# Shaping a minibinder against a single-stranded DNA-binding protein

Our target is a single-stranded DNA-binding protein from Pseudomonadaceae: MARSLNKVQLIGNVGGQPDCRVTSAGKQIAAFTLATGESWVDKETGATKEQVEWHRIVAFGKIAELIAQYVSKGSRLYIQGKQKTRVWEDKDGIKRYTTEVVVDMSGEVIFLDQKPAAEAARPSNTGTPAEPHDTPNTNYDSFDDEIPY

Our starting design is a helical minibinder of 94 residues: SSLRELYEKLSGLFNDEERAYFRSLYEEFLRLVAEPEPDEDALDYVIALFRLHFVEYRRARAPEGPNERSRRFDAYANAFLDRLFDERDAALAR

A model of the two together, with the target as the first chain:
């Protein structure tokens, strides 16, 4: 069989608190949704247009452990995983498809530019923008100062 | 057993589409644990799908946060997930 590539890369914001679990053997599992957005200016009207896509994420192992430790609603993440689709039949016998991004040892998570809220629970970053905020773990050193926000 | 009892209680909270989906997933879990040499990655994937779709169930019915119905769902869901892990561990220990 020829070699293939199944890789999904996303940068977005976590929709709600990840649902995390540690097995009796110490294996971590995390489940959450991630929002990715696009915006552009409509050339004819000059108005800003926006579009958001929601992604289903399941993570395993060390990556899930890091997510459980550092990630909350609104956290901004880079995610690299693989696409997996499950086929099932609905109540009417019609085939339906459910797709998620799986992140395990072969994938990656990177916590991006979030500041902790006023709590000291997070080591460096939290995301609580005007309402949803990012809460990654990074150094506080002027990272925001160097990048236009 | 108590896994099936918990599933039936959860199933009572599902609509018809949810029930069809979760039944498919539950039957897959039962098939996997019954294998002579269960596939740990496949078991963990099915459990992760239960967790993921419980997150989505919760968001659809309690978008502003917990209420009485969502707390009842959470109690059954957490117990069910705990039992899924117990059955997974038992199957892998064989």
């Amino acid at each position: 069989m020829a070699r293939s590539l199944n890789k999904v890369q996303l940068i977005g914001n976590v929709g709600g608190q990840p649902d995390c679990r540690v097995t009796s053997a110490g294996k971590q599992i995390a489940a959450f949704t991630l929002a990715t957005g696009e915006s552009w200016v409509d050339k004819e009207t000059g108005a800003t247009k926006e579009q958001v896509e929601w992604h289903r994420i399941v993570a395993f192992g060390k990556i899930a452990e890091l997510i459980a430790q550092y990630v909350s609603k609104g956290s901004r993440l880079y995610i690299q995983g693989k696409q997996k689709t499950r086929v099932w039949e609905d109540k009417d016998g019609i085939k339906r498809y459910t797709t998620e991004v799986v992140v395990d040892m072969s994938g990656e998570v990177i916590f991006l530019d979030q500041k902790p809220a006023a709590e000291a629970a997070r080591p460096s970053n939290t995301g609580t923008p005007a309402e949803p905020h990012d809460t990654p773990n990074t150094n506080y050193d002027s990272f925001d100062d160097e990048i236009p926000y | 057993s108590s896994l099936r009892e918990l599933y039936e209680k959860l199933s009572g909270l599902f609509n018809d589409e949810e029930r069809a989906y979760f039944r498919s997933l539950y039957e897959e879990f039962l098939r996997l644990v019954a294998e002579p040499e269960p596939d740990e990655d496949a078991l963990d994937y099915v459990i992760a799908l239960f967790r993921l779709h419980f997150v989505e169930y919760r968001r659809a019915r309690a978008p502003e946060g917990p209420n009485e119905r969502s707390r009842r769902f959470d109690a059954y869901a957490n117990a069910f997930l705990d039992r899924l892990f117990d059955e997974r561990d038992a199957a892998l220990a064989r």

The site lies mostly on the target's strands, where Ile29, Ala31, Val58 and Phe60 form a nonpolar patch among charged residues. The binder lays helix 3 across this patch. Helix 2 meets target Arg86 and Trp88, and helix 4 meets target Arg21.

Every structure and outcome here is computed, and none has been confirmed by experiment. Each trial is compared with the parent sequence, meaning the best design so far.

## Helices 3 and 4

We begin with V55M. As a variant of the parent sequence, it is predicted to be a much stronger binder. On helix 3, Val55 touches only target Asp19, while methionine keeps that contact and also reaches target Ala31 and Phe32. The longer, flexible side chain probably fills space that valine leaves open, outweighing the contact that binder Leu52 loses with target Val58. We carry V55M forward.

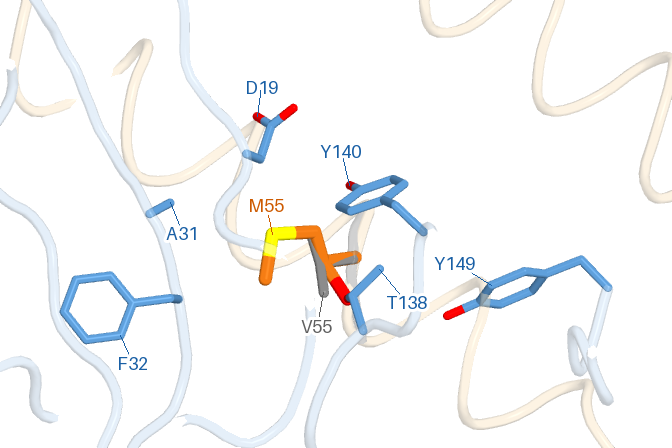
V55M beside target Asp19, Ala31 and Phe32, with the old side chain gray, the new one orange and the target's residues blue. The close-ups each come from a single predicted structure, whose polar contacts are dashed; the text follows the consensus of the predictions, so the two can differ.

Next comes N78D, on helix 4. Judged against the parent sequence, it confers improved binding in the prediction. Neither asparagine nor aspartate makes a steady contact with the target, so the contacts don't explain the gain. N78D joins the parent sequence.

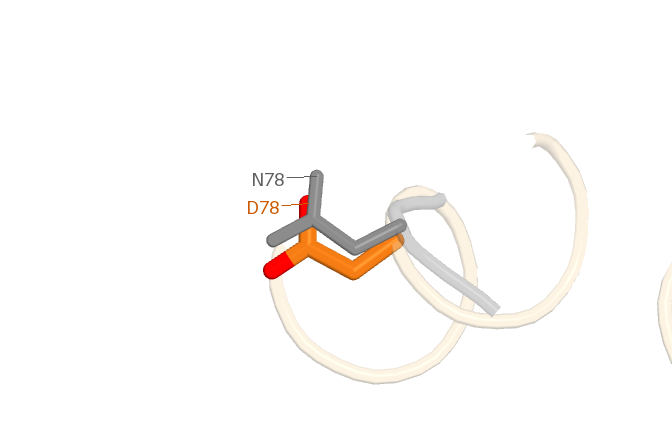
N78D, with no target residue near enough to be drawn.

## The central strands and target Arg86

L49H seems to diminish predicted affinity sharply. Binder Leu49 rests against target Glu100, but with histidine the binder can no longer be placed reliably on the target. We can only infer that a polar, rigid ring fits this spot poorly. Leucine stays.

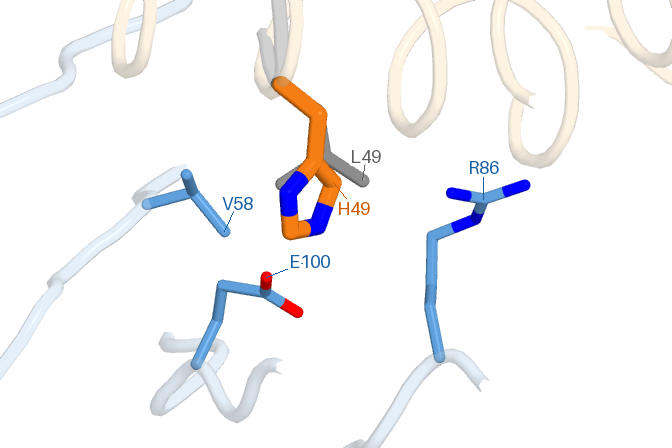
L49H overlaid on the parent's pose, with target Val58, Arg86 and Glu100.

Consider L25K with A48V, a pair that tends to worsen modelled binding greatly. In the parent, Leu25 lies against target Arg86, and Ala48 sits on target Val58 and Phe60. The variant has no dependable binding position. Lysine could repel the arginine, or valine could crowd a space suited to alanine, but this trial cannot separate the two. Neither is kept.

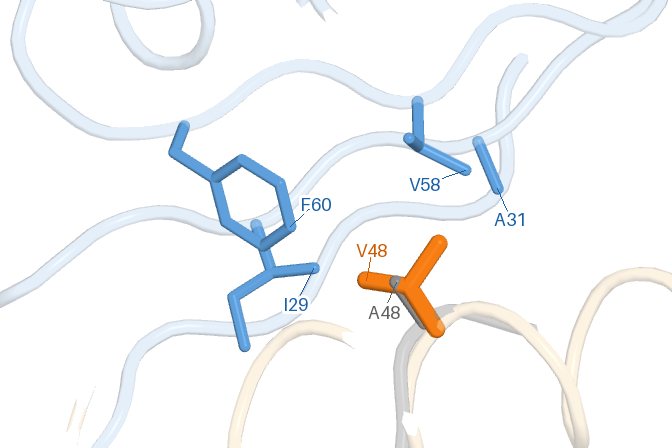
A48V overlaid on the parent's pose, with target Ile29, Ala31, Val58 and Phe60.

With L49Y and M55Q, the binder likely ranks far below the parent sequence in predicted binding. The parent's Leu49 touches target Glu100 and its Met55 touches target Asp19, while the variant's contacts are too uncertain to read. Another ring at position 49 may be the trouble, though glutamine also makes position 55 more polar. We drop both.

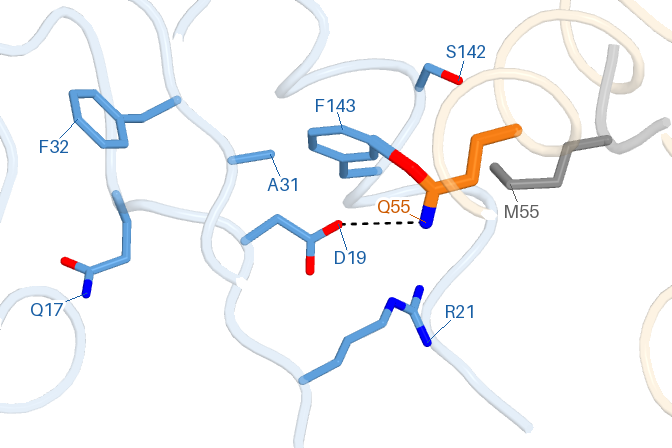
M55Q near target Asp19, Arg21, Ala31 and Phe32.

Seemingly, the Y45M variant's predicted affinity is far lower than that of the parent sequence. Binder Tyr45 lies against target Val58, Lys84 and Val102 and forms a hydrogen bond to target Glu100. Methionine still touches Lys84 and Val102, trades Val58 for Phe60, and loses the hydrogen bond. Nonpolar contact alone apparently cannot replace the ring and its hydroxyl, so we retain tyrosine.

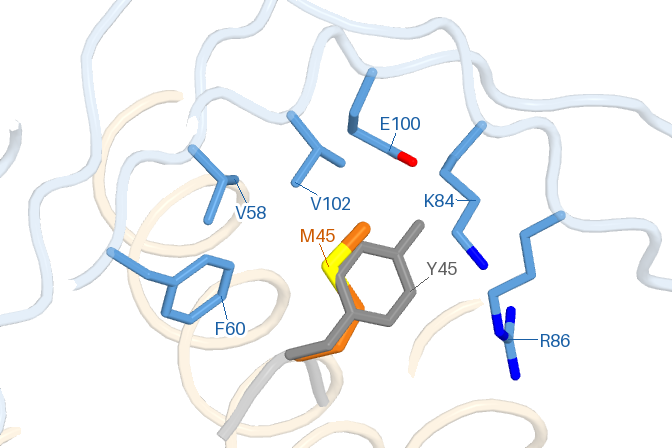
Y45M among target Val58, Phe60, Lys84, Glu100 and Val102.

Now take L25F, on helix 2. This variant is expected to be a much weaker binder than its parent. Leucine leans on target Arg86, whereas phenylalanine yields no convincing complex. Aromatic rings often stack well on arginine, but perhaps this one lacks the room or the angle. We keep Leu25.

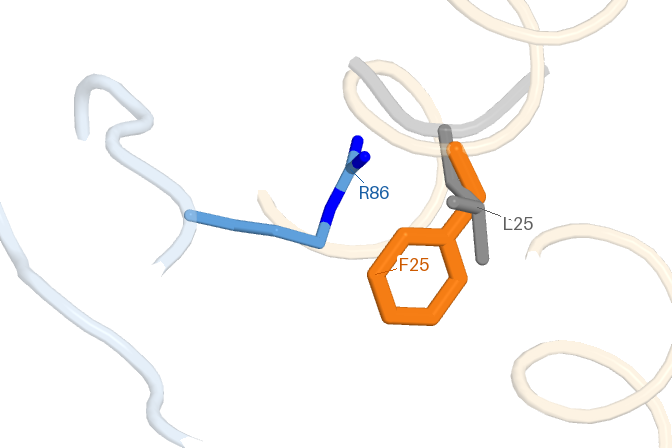
L25F beside target Arg86.

## The edge at target Lys27

Judged against the parent sequence, D44E confers greatly diminished binding in the model. Binder Asp44 forms a salt bridge with target Lys27 and nestles against it, Ile29 and Phe60. Glutamate keeps only the Ile29 contact. Elsewhere, binder Tyr45 loses target Val58 and binder Phe85 loses target Ile29, although binder Arg51 gains a hydrogen bond to the backbone of target Asp19. The charge is unchanged, so the extra methylene probably misplaces the carboxylate. We set it aside.

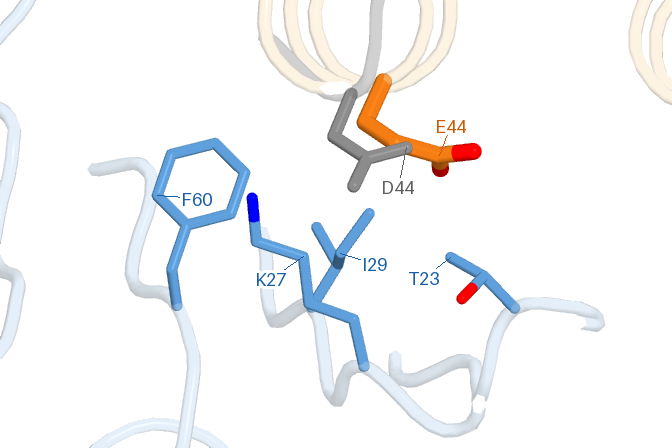
D44E with target Thr23, Lys27, Ile29 and Phe60.

At the same position, D44S seems to diminish computed affinity severely. The binder's placement becomes uncertain, and a small, neutral serine cannot reproduce the salt bridge to target Lys27. Together, the two mutations suggest that this position needs both aspartate's charge and its length. Asp44 remains.

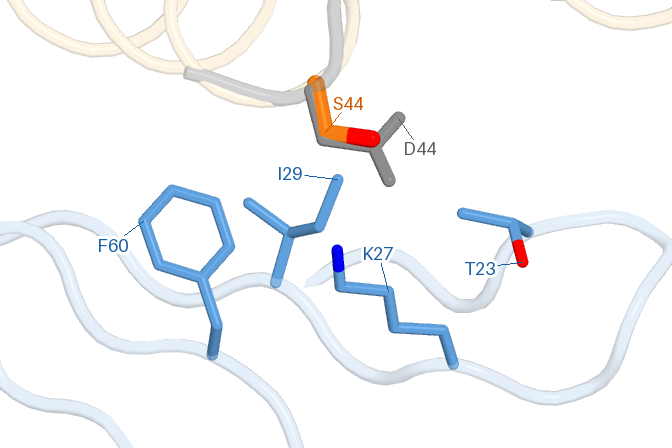
D44S overlaid on the parent's pose, with target Thr23, Lys27, Ile29 and Phe60.

## Helix 3 and target Arg21

Consider V46I with R51M, which together tend to improve predicted binding by a wide margin. Binder Val46 has no steady target contact, and isoleucine only grazes target Arg86. Binder Arg51 forms a salt bridge with target Asp19, but also sits near the positive charge of target Arg21. Methionine gives up the bridge, still touches both residues, and adds target Ile29, Ala30 and Ala31.

The neighbours adjust too. Target Arg21 switches its salt bridge from binder Asp82 to Asp78, our earlier mutation, and gains contact with binder Leu81. On the other hand, binder Arg88 approaches the like-charged target Lys27, and binder Asp44 and Tyr45 lose some packing. Less repulsion and more nonpolar contact at position 51 could explain the gain, but neither mutation is tested alone. Both go forward.

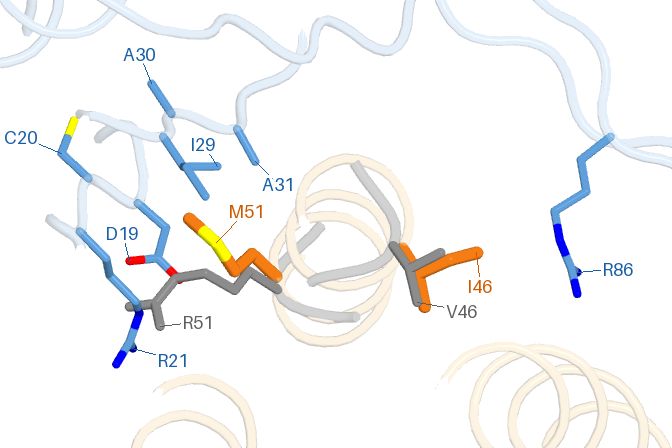
R51M and V46I with target Asp19, Arg21, Ile29, Ala30, Ala31 and Arg86.

## Helices 1 and 2

With E28D, the binder likely ranks alongside the parent sequence in modelled binding. Binder Glu28 just brushes target Arg86, while aspartate forms a salt bridge with it. That bridge brings no clear benefit, possibly because pairing charges costs them favorable contact with water. The parent is unchanged.

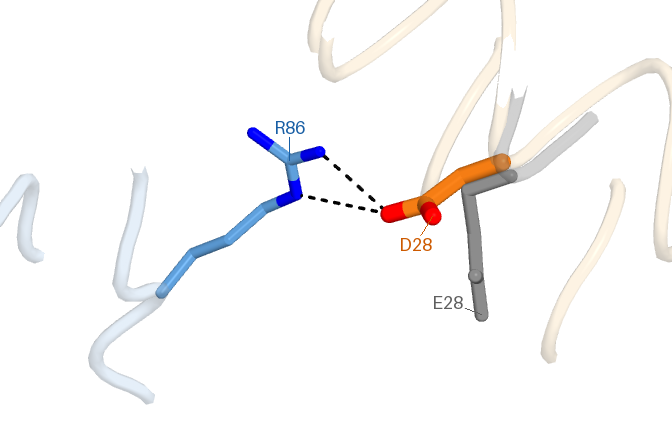
E28D beside target Arg86.

The S11N variant's predicted affinity appears about the same as its parent's. Neither serine nor asparagine at this helix 1 position holds a contact with the target, which fits a neutral result. We stay with serine.

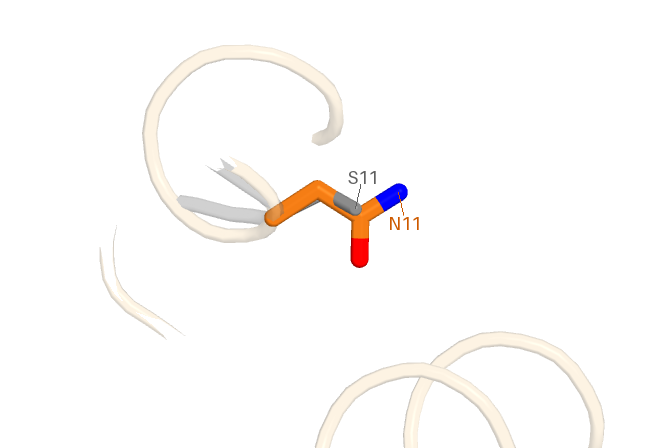
S11N, with no target residue close enough to be drawn.

As a variant of the parent sequence, D16E is predicted to be about equally effective. Both acidic side chains rest against Lys91 in a target loop. Meanwhile, binder Tyr21 gains a hydrogen bond to target Arg56, and binder Leu52 regains target Val58. In exchange, binder His53 and Glu56 lose packing against Arg56, as does binder Leu81 against target Arg21. These shifts may cancel out, and we don't keep the mutation.

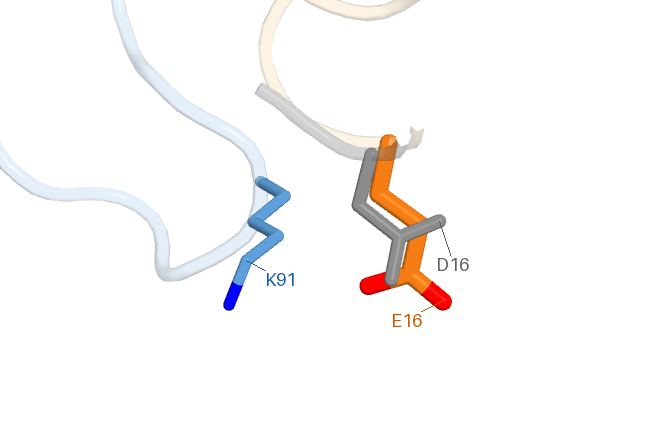
D16E beside target Lys91.

## Across the target's sheet

Judged against the parent sequence, I46M with L81Q confers essentially no change in computed binding. Methionine skims target Arg86 as isoleucine does, and glutamine takes over leucine's contact with target Arg21. The shifts around target Arg56 and Val58 from the previous trial recur, and binder Leu25 loses target Arg86. Both positions seem tolerant, though opposing effects could be hidden. Neither mutation is adopted.

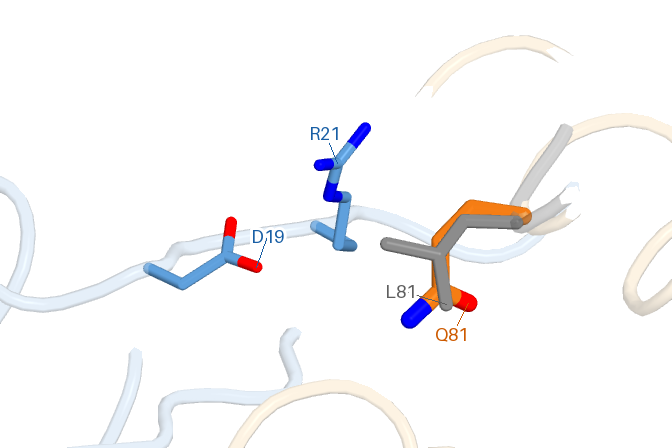
L81Q near target Asp19 and Arg21.

Y45P with L52Y seems to diminish predicted affinity drastically. In the parent, Tyr45 touches target Lys84 and Val102 and hydrogen-bonds to target Glu100, while Leu52 sits against target Ala31 and Arg56. No reliable complex emerges for the variant. Proline removes the ring and hydroxyl and may distort helix 3, and tyrosine may be too bulky at position 52. Either could be responsible, and we discard both.

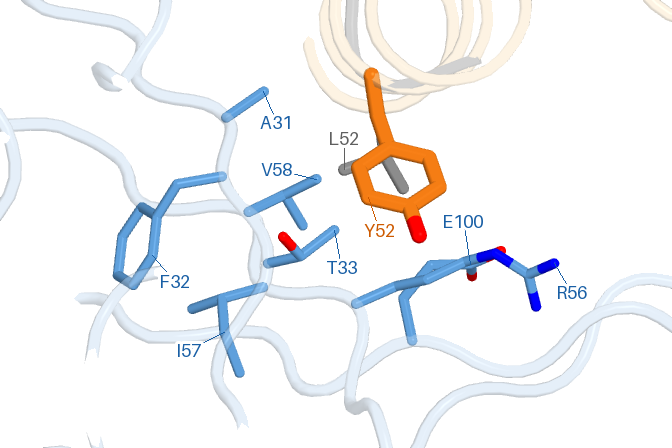
L52Y overlaid on the parent's pose, with target Ala31, Phe32, Arg56 and Val58.

## The whole interface

The best design carries V46I, R51M, V55M and N78D, and is predicted to bind far better than the start: SSLRELYEKLSGLFNDEERAYFRSLYEEFLRLVAEPEPDEDALDYIIALFMLHFMEYRRARAPEGPNERSRRFDAYADAFLDRLFDERDAALAR

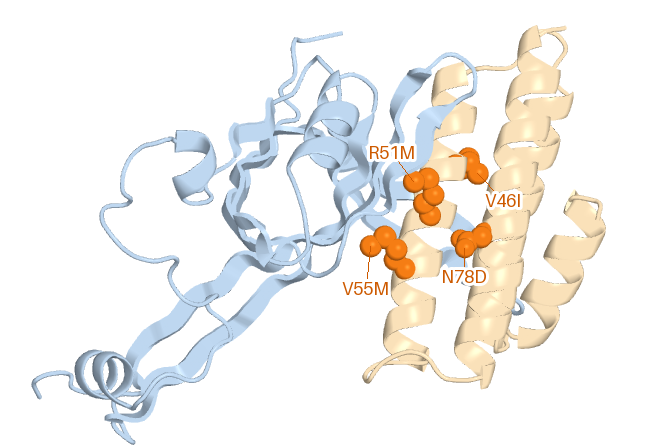
The final complex, with the target pale blue, the binder pale orange and the side chains that differ from the start as orange spheres.

So what does this target want from a binder? The predictions favor a largely nonpolar face on helix 3. That means flexible methionines at 51 and 55 reaching toward target Ala31, leucines at 49 and 52, and a small alanine at 48 over target Val58 and Phe60. The evidence at 48, 51 and 52 comes only from paired mutations.

Around that face, they favor well-placed polar groups: binder Asp44 for target Lys27, binder Tyr45 for target Glu100, and binder Asp78, which ends up paired with target Arg21. On helix 2, they favor leucine at 25, against target Arg86. Binder positions 11, 16 and 28 tolerate the conservative swaps tried, and 46 and 81 appear forgiving too.

The predictions argue against rings at binder positions 25 and 49, against lengthening or neutralizing Asp44, and against replacing Tyr45. With less certainty, they also discourage lysine at 25, added bulk at 48 or 52, and glutamine at 55.